A nanobody against ketohydroxyglutarate aldolase

The target was ketohydroxyglutarate aldolase from Thermocrispum, possibly one domain of it, with this sequence: MVVAAQQQVLISVDTDVPEQISDIAARLAAAGLDVSAVHDTISVITGTADEDVIGALEQIPGVVEIERQRSVGIAPPESDVQ

The starting binder was a nanobody of 122 residues: QVQLVESGGGSVQPGGSLRLSCVVSGYTISDLVIGWFRQVPGKGLEWVSGIVPSTGDTYYADSVKGRFTISQDNAKNTVYLQMNSLKPEDTAMYYCAARIIYGGILTGIKYWGKGTQVTVSS

This is the structural model for those sequences.
């Protein structure tokens, strides 16, 4: 299984309670984000997504901002995803 | 624990339709996030569509919006992908995948089906 290059993203969310961030994370995952971590105390979700998916992620309710992590001199990740 | 079995693939001419099924066992789909992914040989995995069965929220890649519809049948513990107006570029192995929501928290473990082939050619 070959996985295309993905963008690492940091997603700031607008939540008043931790349970709302979990709902936002589920929506993001359903919308194509490979969620790596949910940081409820700082209202941040991290993960990877194809570049052409990121625009749709910005439109999910509760998402404030998506930052793309710069990739400089980094070898491609392992091709298999399990 | 979670098992996913896809079916409904096949060969069809451009403009045709297929409906894929993802039958889930081991968990109720209301406790999952479920997505459809596809892969063309020699290319990476592409996310196609996703659903949060507990809320009914659905999402689509731009390349399939208006042509594909993801849906659920909770009584059958099944998620469907209705694919209309099929194009040759939709030819791929289609997989369903799930992540568990446990205690209101999305877990990091993904479960994958074996895939079902969709071929669109004249």
């Amino acid at each position: 299984m070959v996985v295309a290059a993905q963008q690492q993203v940091l997603i700031s969310v607008d939540t008043d309670v931790p349970e709302q961030i979990s709902d936002i994370a589920a929506r993001l995952a359903a919308a194509g984000l490979d969620v790596s971590a949910v940081h409820d105390t700082i209202s941040v979700i991290t993960g990877t997504a194809d570049e052409d998916v990121i625009g749709a992620l910005e439109q999910i309710p509760g998402v404030v901002e998506i930052e793309r992590q710069r990739s400089v001199g980094i070898a491609p990740p392992e091709s298999d995803v399990q | 624990q979670v098992q996913l079995v896809e079916s409904g693939g096949g060969s069809v001419q451009p403009g045709g339709s297929l409906r894929l099924s993802c039958v889930v066992s081991g968990y109720t789909i209301s406790d999952l996030v479920i997505g459809w992914f596809r892969q063309v040989p020699g290319k990476g995995l592409e996310w196609v569509s996703g659903i949060v069965p507990s809320t009914g929220d659905t999402y689509y890649a731009d390349s399939v919006k208006g042509r594909f519809t993801i849906s659920q049948d909770n009584a059958k513990n099944t998620v469907y992908l209705q694919m209309n107006s099929l194009k040759p570029e939709d030819t791929a192995m289609y997989y369903c995948a799930a992540r568990i929501i446990y205690g209101g928290i999305l877990t990091g473990i993904k479960y994958w089906g074996k895939g079902t082939q969709v071929t669109v050619s004249s």

The site centered on an alanine-rich target helix, running from Ser22 to Ala31, and a neighboring strand carrying Asp34 and Val35. The binder met it with all three complementarity-determining regions (CDRs) and the framework residue Trp47. Numbering is sequential along each chain and follows no antibody scheme. All structures and outcomes were computed, and none was confirmed by experiment.

The first mutant had phenylalanine in place of Leu106 in CDR3. Its affinity was estimated to be lower than that of the running best, here the starting binder. The leucine had rested against target Ala25 and Val35, between helix and strand. The mutant could not be placed reliably, but a rigid ring may fit that space less well than a branched chain.

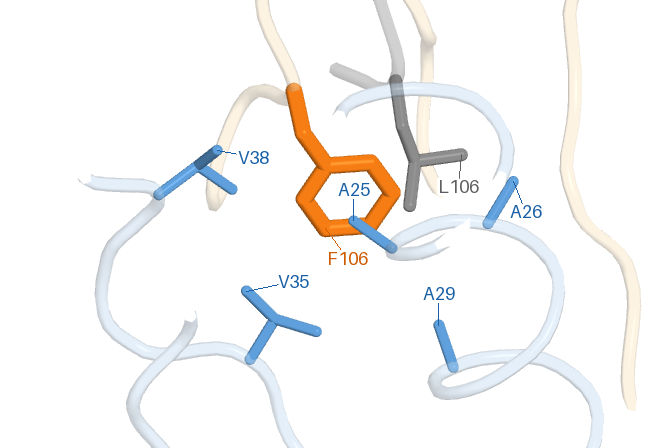
Phenylalanine in place of Leu106 near target Ala25 and Val35, with the old side chain gray, the new one orange and target residues blue. Here and below, any dashes link polar atoms that lie close in one sampled model; some don't hold up in repeat predictions, and the text doesn't count them.

The binder bearing phenylalanine in place of Gly50, in CDR2, was predicted to engage the target less tightly than the running best. The glycine had just grazed target Ala30. The new arrangement was uncertain, though so close an approach probably left little room for a ring.

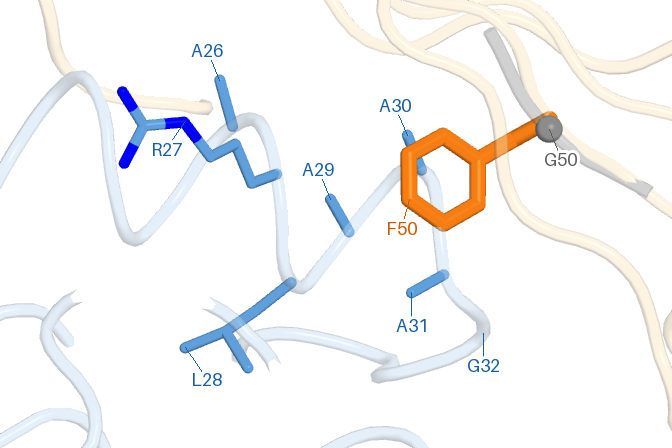
Phenylalanine in place of Gly50, overlaid on the earlier complex near target Ala29, Ala30 and Ala31.

With serine in place of Asp57, leucine in place of Arg99 and serine in place of Gly103, the binder was expected to bind less well. Asp57 in CDR2 had formed a salt bridge with target Arg27. Arg99 in CDR3 had formed another with Asp34 and hydrogen-bonded to the Val35 backbone, while Gly103 had no lasting contact. No dependable structure emerged. Neutral side chains cannot form salt bridges, a likely cost, but the three effects could not be separated.

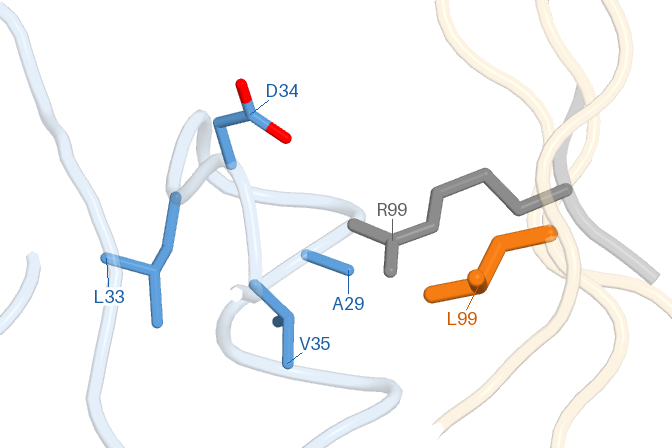
Leucine in place of Arg99, beside target Asp34 and Val35.

The next mutant combined lysine in place of Tyr59, glycine in place of Arg99 and methionine in place of Ile105. Predicted affinity fell far below the running best. Tyr59 in CDR2 had covered target Arg27, Ala30, Ala31 and Ile60, whereas Ile105 in CDR3 only brushed Ser22. The binding mode was unresolved. A positive charge near Arg27 and the removal of the Arg99 side chain could each have contributed.

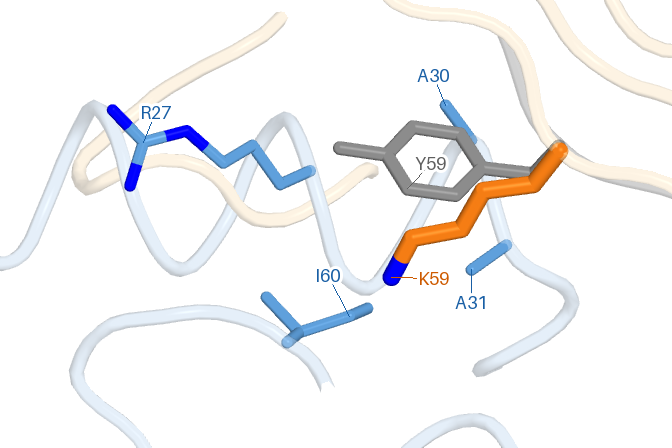
Lysine in place of Tyr59, overlaid on the earlier complex near target Arg27, Ala30, Ala31 and Ile60.

With arginine in place of Lys110 in CDR3, the complex was computed to be less stable. The lysine had made a salt bridge with target Asp34, and the mutant's contacts could not be established. Since arginine keeps the charge, the size or geometry of the charged group may also matter here.

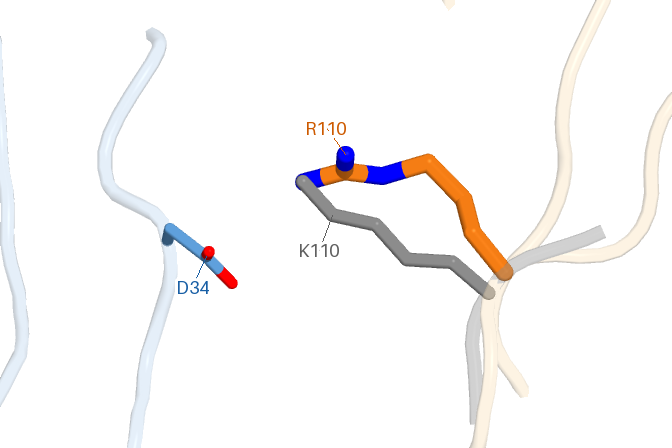
Arginine in place of Lys110, beside target Asp34.

Asparagine in place of Asp31, in CDR1, made for a better predicted binder. Neither residue held a steady contact with the target, so direct contacts did not explain the gain from removing this negative charge. The mutant became the running best, and Asn31 was carried forward.

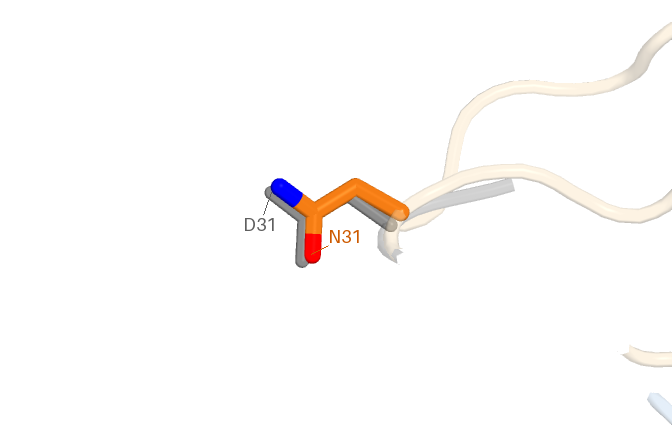
Asparagine in place of Asp31, with no target residue near enough to be drawn.

With phenylalanine in place of Lys110, affinity was estimated to be far lower than that of the running best. No reliable complex was obtained, but a nonpolar ring cannot replace the lysine's salt bridge to target Asp34. Together with the arginine mutant, this suggested a need for both positive charge and a suitable shape.

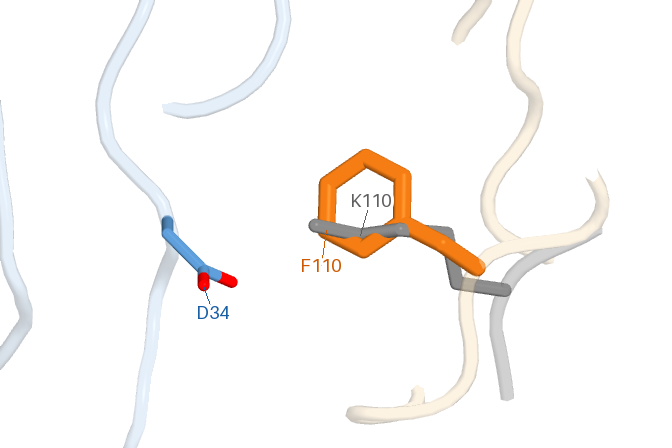
Phenylalanine in place of Lys110, overlaid on the earlier complex beside target Asp34.

The binder bearing proline in place of Tyr102, threonine in place of Ile109 and glutamate in place of Lys110, all in CDR3, was predicted to engage the target far less tightly. Of the original residues, only Lys110 had a persistent contact, and the mutant's position was uncertain. Glutamate would be expected to repel target Asp34, although the other changes, especially the proline, might also have reshaped the loop.

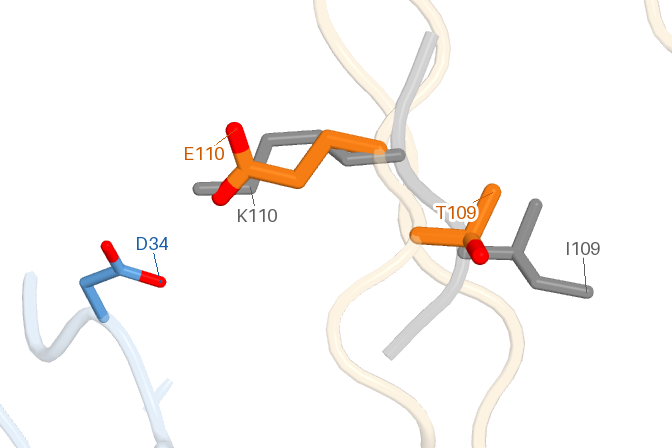
Glutamate in place of Lys110 and threonine in place of Ile109, shown with target Asp34.

With alanine in place of Gly104 in CDR3, the binder was expected to bind less well. The glycine backbone had hydrogen-bonded to target Ser22, but alanine only skimmed Ser22 and Val38. A backbone hydrogen bond between binder Gly50 and target Ala30, present in the running best, also disappeared. Binder Val52 and Ile101 now packed against target Ala26, apparently without making up the loss. The added methyl group may have shifted how the binder sat.

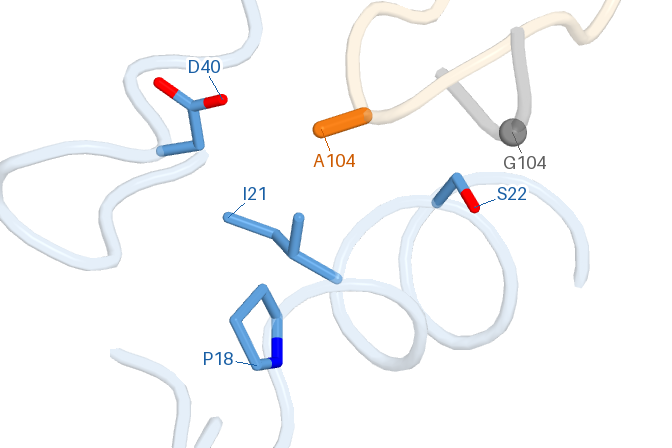
Alanine in place of Gly104 near target Ile21 and Ser22, with the earlier binder overlaid on the new complex.

Asparagine in place of Gly50 left predicted affinity greatly diminished. The glycine had been close enough to target Ala30 for their backbones to hydrogen-bond, and the mutant had no well-defined placement. Both a polar side chain and an aromatic one had now fared poorly here, which pointed to a shortage of space.

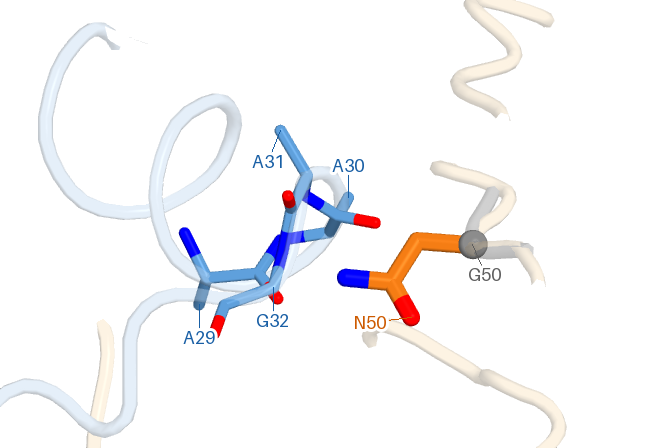
Asparagine in place of Gly50, overlaid on the earlier complex near target Ala30 and Ala31.

Given glutamate in place of Ile101 in CDR3, the complex was modelled as much less stable. The isoleucine had made only light contact with target Ala26, too little to explain the drop by itself. The new contacts were unknown, but a carboxylate would probably be ill suited beside that nonpolar residue and the nearby target Asp23.

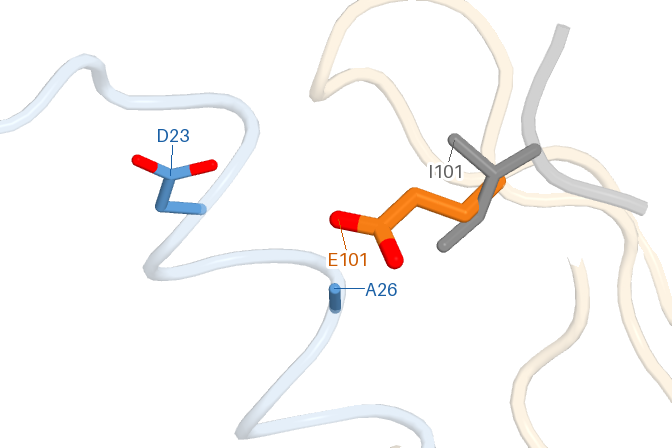
Glutamate in place of Ile101, overlaid on the earlier complex near target Asp23 and Ala26.

Glutamate in place of Leu106 made for a far worse predicted binder. No trustworthy structure resulted, but target Ala25 and Val35, the leucine's partners, have no polar side chains to compensate a buried charge. Taken with the phenylalanine mutant, this implied that the position needed a hydrophobic residue of about leucine's size and shape.

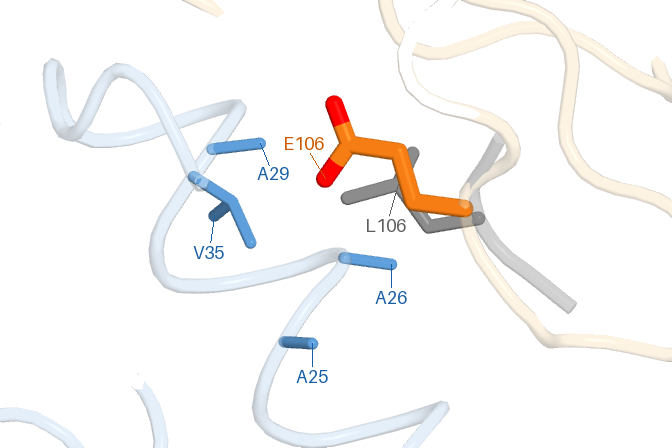
Glutamate in place of Leu106, overlaid on the earlier complex near target Ala25 and Val35.

Another mutant carried aspartate in place of Tyr59, histidine in place of Gly104 and phenylalanine in place of Leu106. Its affinity was estimated to be far below that of the running best, and its binding mode remained undetermined. The changes fell on the ring that covered the end of the target helix, the glycine bonded to Ser22 and the leucine against Ala25 and Val35. Phenylalanine at 106 had already been unfavorable alone, but the share of each change here was unknown.

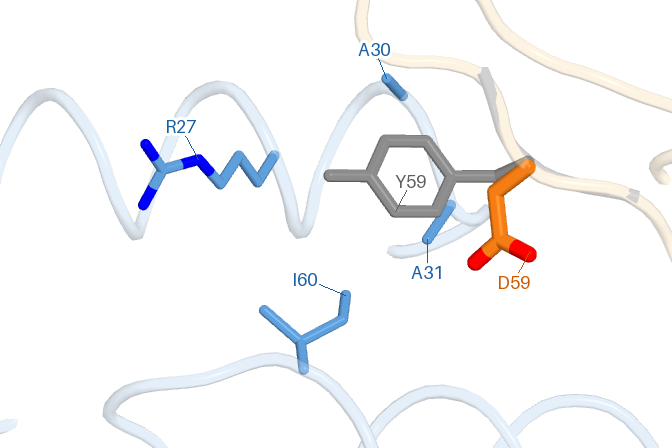
Aspartate in place of Tyr59, overlaid on the earlier complex near target Arg27, Ala30, Ala31 and Ile60.

The binder bearing glutamate in place of Ile109, in CDR3, was predicted to engage the target more tightly than the running best. Neither side chain touched the target consistently, and the backbone hydrogen bond from binder Gly50 to target Ala30 was lost. The contacts thus gave no reason for the gain, though they suggested that this bond was dispensable. Glu109 joined Asn31 in the running best.

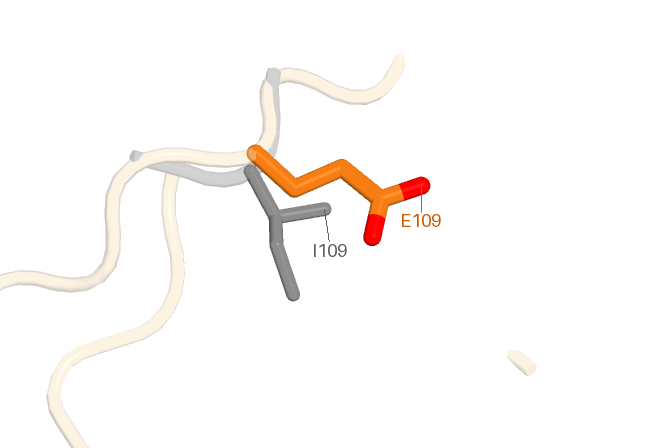
Glutamate in place of Ile109, with no target residue within drawing range.

With alanine in place of Leu32 in CDR1, and glycine in place of Pro53 and valine in place of Thr55 in CDR2, the binder was expected to bind better. None of the old residues had a stable contact. In the mutant, Val55 lightly touched target Arg27, and the unchanged binder Val52 packed against target Ala26. A more flexible CDR2 may have settled closer to the helix, but no single change could be credited. All three were carried into the running best.

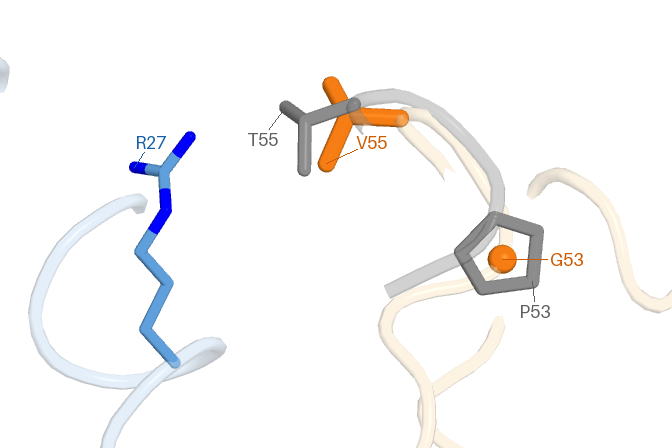
Valine in place of Thr55 and glycine in place of Pro53, shown with target Arg27.

Leucine in place of Gly50, glycine in place of Asp57 and leucine in place of Tyr59 together lowered predicted affinity sharply. The mutant could not be positioned with confidence. It added bulk beside target Ala30, removed the carboxylate paired with Arg27 and gave up the tyrosine's broad ring, any of which might have been costly.

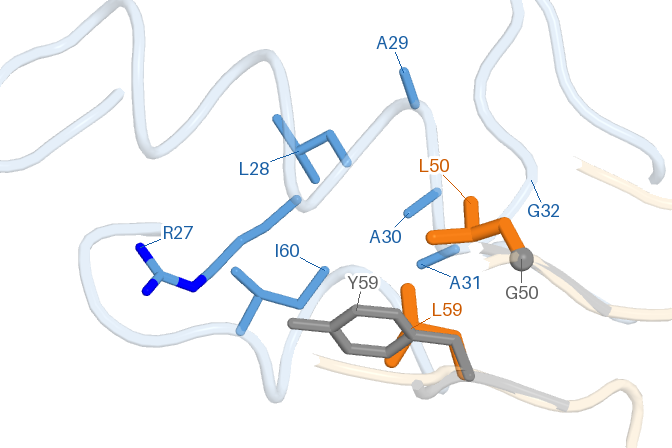
Leucines in place of Tyr59 and Gly50, overlaid on the earlier complex near target Arg27, Ala30, Ala31 and Ile60.

With isoleucine in place of Tyr59 as the only change, the complex was computed to be far less stable. Isoleucine still packed against target Ala30 and Ala31 but no longer reached Arg27 or Ile60. Hydrophobicity alone therefore seemed insufficient, and the length and flat face of tyrosine probably let it span the patch.

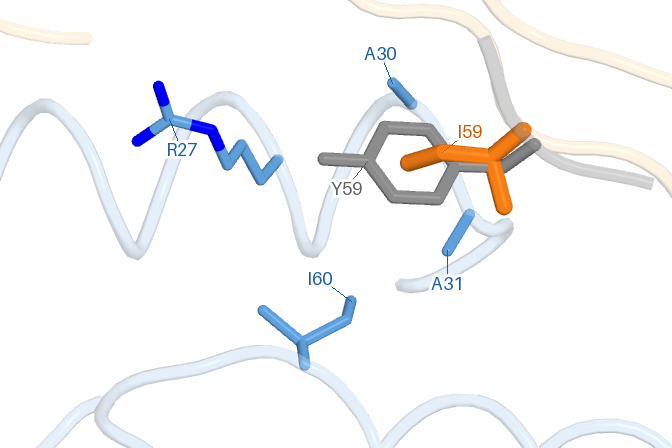
Isoleucine in place of Tyr59, among target Arg27, Ala30, Ala31 and Ile60.

Valine in place of Gly50, proline in place of Ile51 and phenylalanine in place of Tyr59 made for a much worse predicted binder. Gly50 and Ile51 had both lightly touched target Ala30, and the mutant's contacts were unresolved. Valine may have crowded the helix, and proline may have distorted the binder's strand. Phenylalanine kept the ring at 59, but this combination could not show whether the tyrosine hydroxyl mattered.

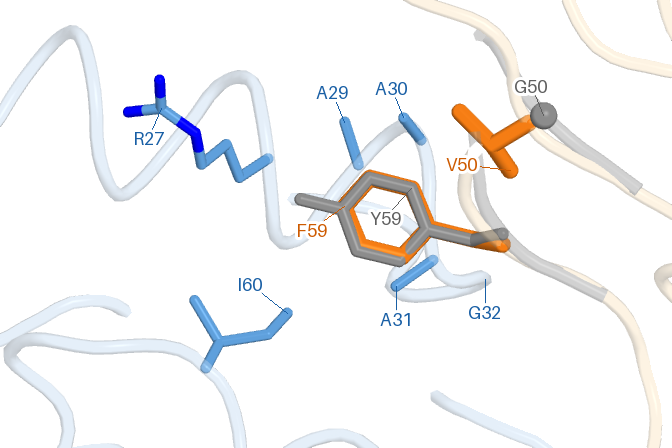
Phenylalanine in place of Tyr59 and valine in place of Gly50, overlaid on the earlier complex near target Arg27, Ala30 and Ile60.

The best design overall carried Asn31, Ala32, Gly53, Val55 and Glu109. It was predicted to bind far better than the starting nanobody, with moderate confidence in the modelled interface. Its sequence was: QVQLVESGGGSVQPGGSLRLSCVVSGYTISNAVIGWFRQVPGKGLEWVSGIVGSVGDTYYADSVKGRFTISQDNAKNTVYLQMNSLKPEDTAMYYCAARIIYGGILTGEKYWGKGTQVTVSS

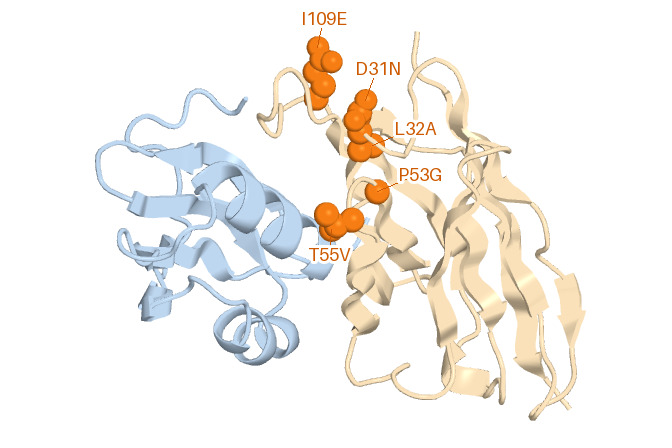
The final complex, with the target pale blue, the binder pale orange and the side chains that differ from the start as orange spheres.

Against this target, the predictions favored close, largely nonpolar packing on the helix, flanked by complementary charges. Binder Val33 covered target Ala26, Ala29 and Ala30, and Val52 met Ala26 and Arg27. Binder Trp47 lay against Ala30, Ala31, Gly32 and Val53 and hydrogen-bonded to the Ala30 backbone. These three binder residues were never varied. Single changes supported tyrosine at 59 to span target Arg27 to Ile60, leucine at 106 against Ala25 and Val35, and lysine at 110 opposite Asp34. They also favored glycine at 50 and 104, where the binder backbone approached the helix.

Binder Asp57 paired with target Arg27, and binder Arg99 kept its hydrogen bond to the Val35 backbone, although its salt bridge to Asp34 was absent from the final model. Both appeared worth keeping, but they were changed only alongside other residues. The predictions disfavored added bulk at 50 and 104, negative charge at 101 and 106, a ring at 106, a shorter aliphatic residue at 59 and every replacement tried for Lys110. All the predicted gains came from leaving these positions intact and changing residues that had no steady contact with the target.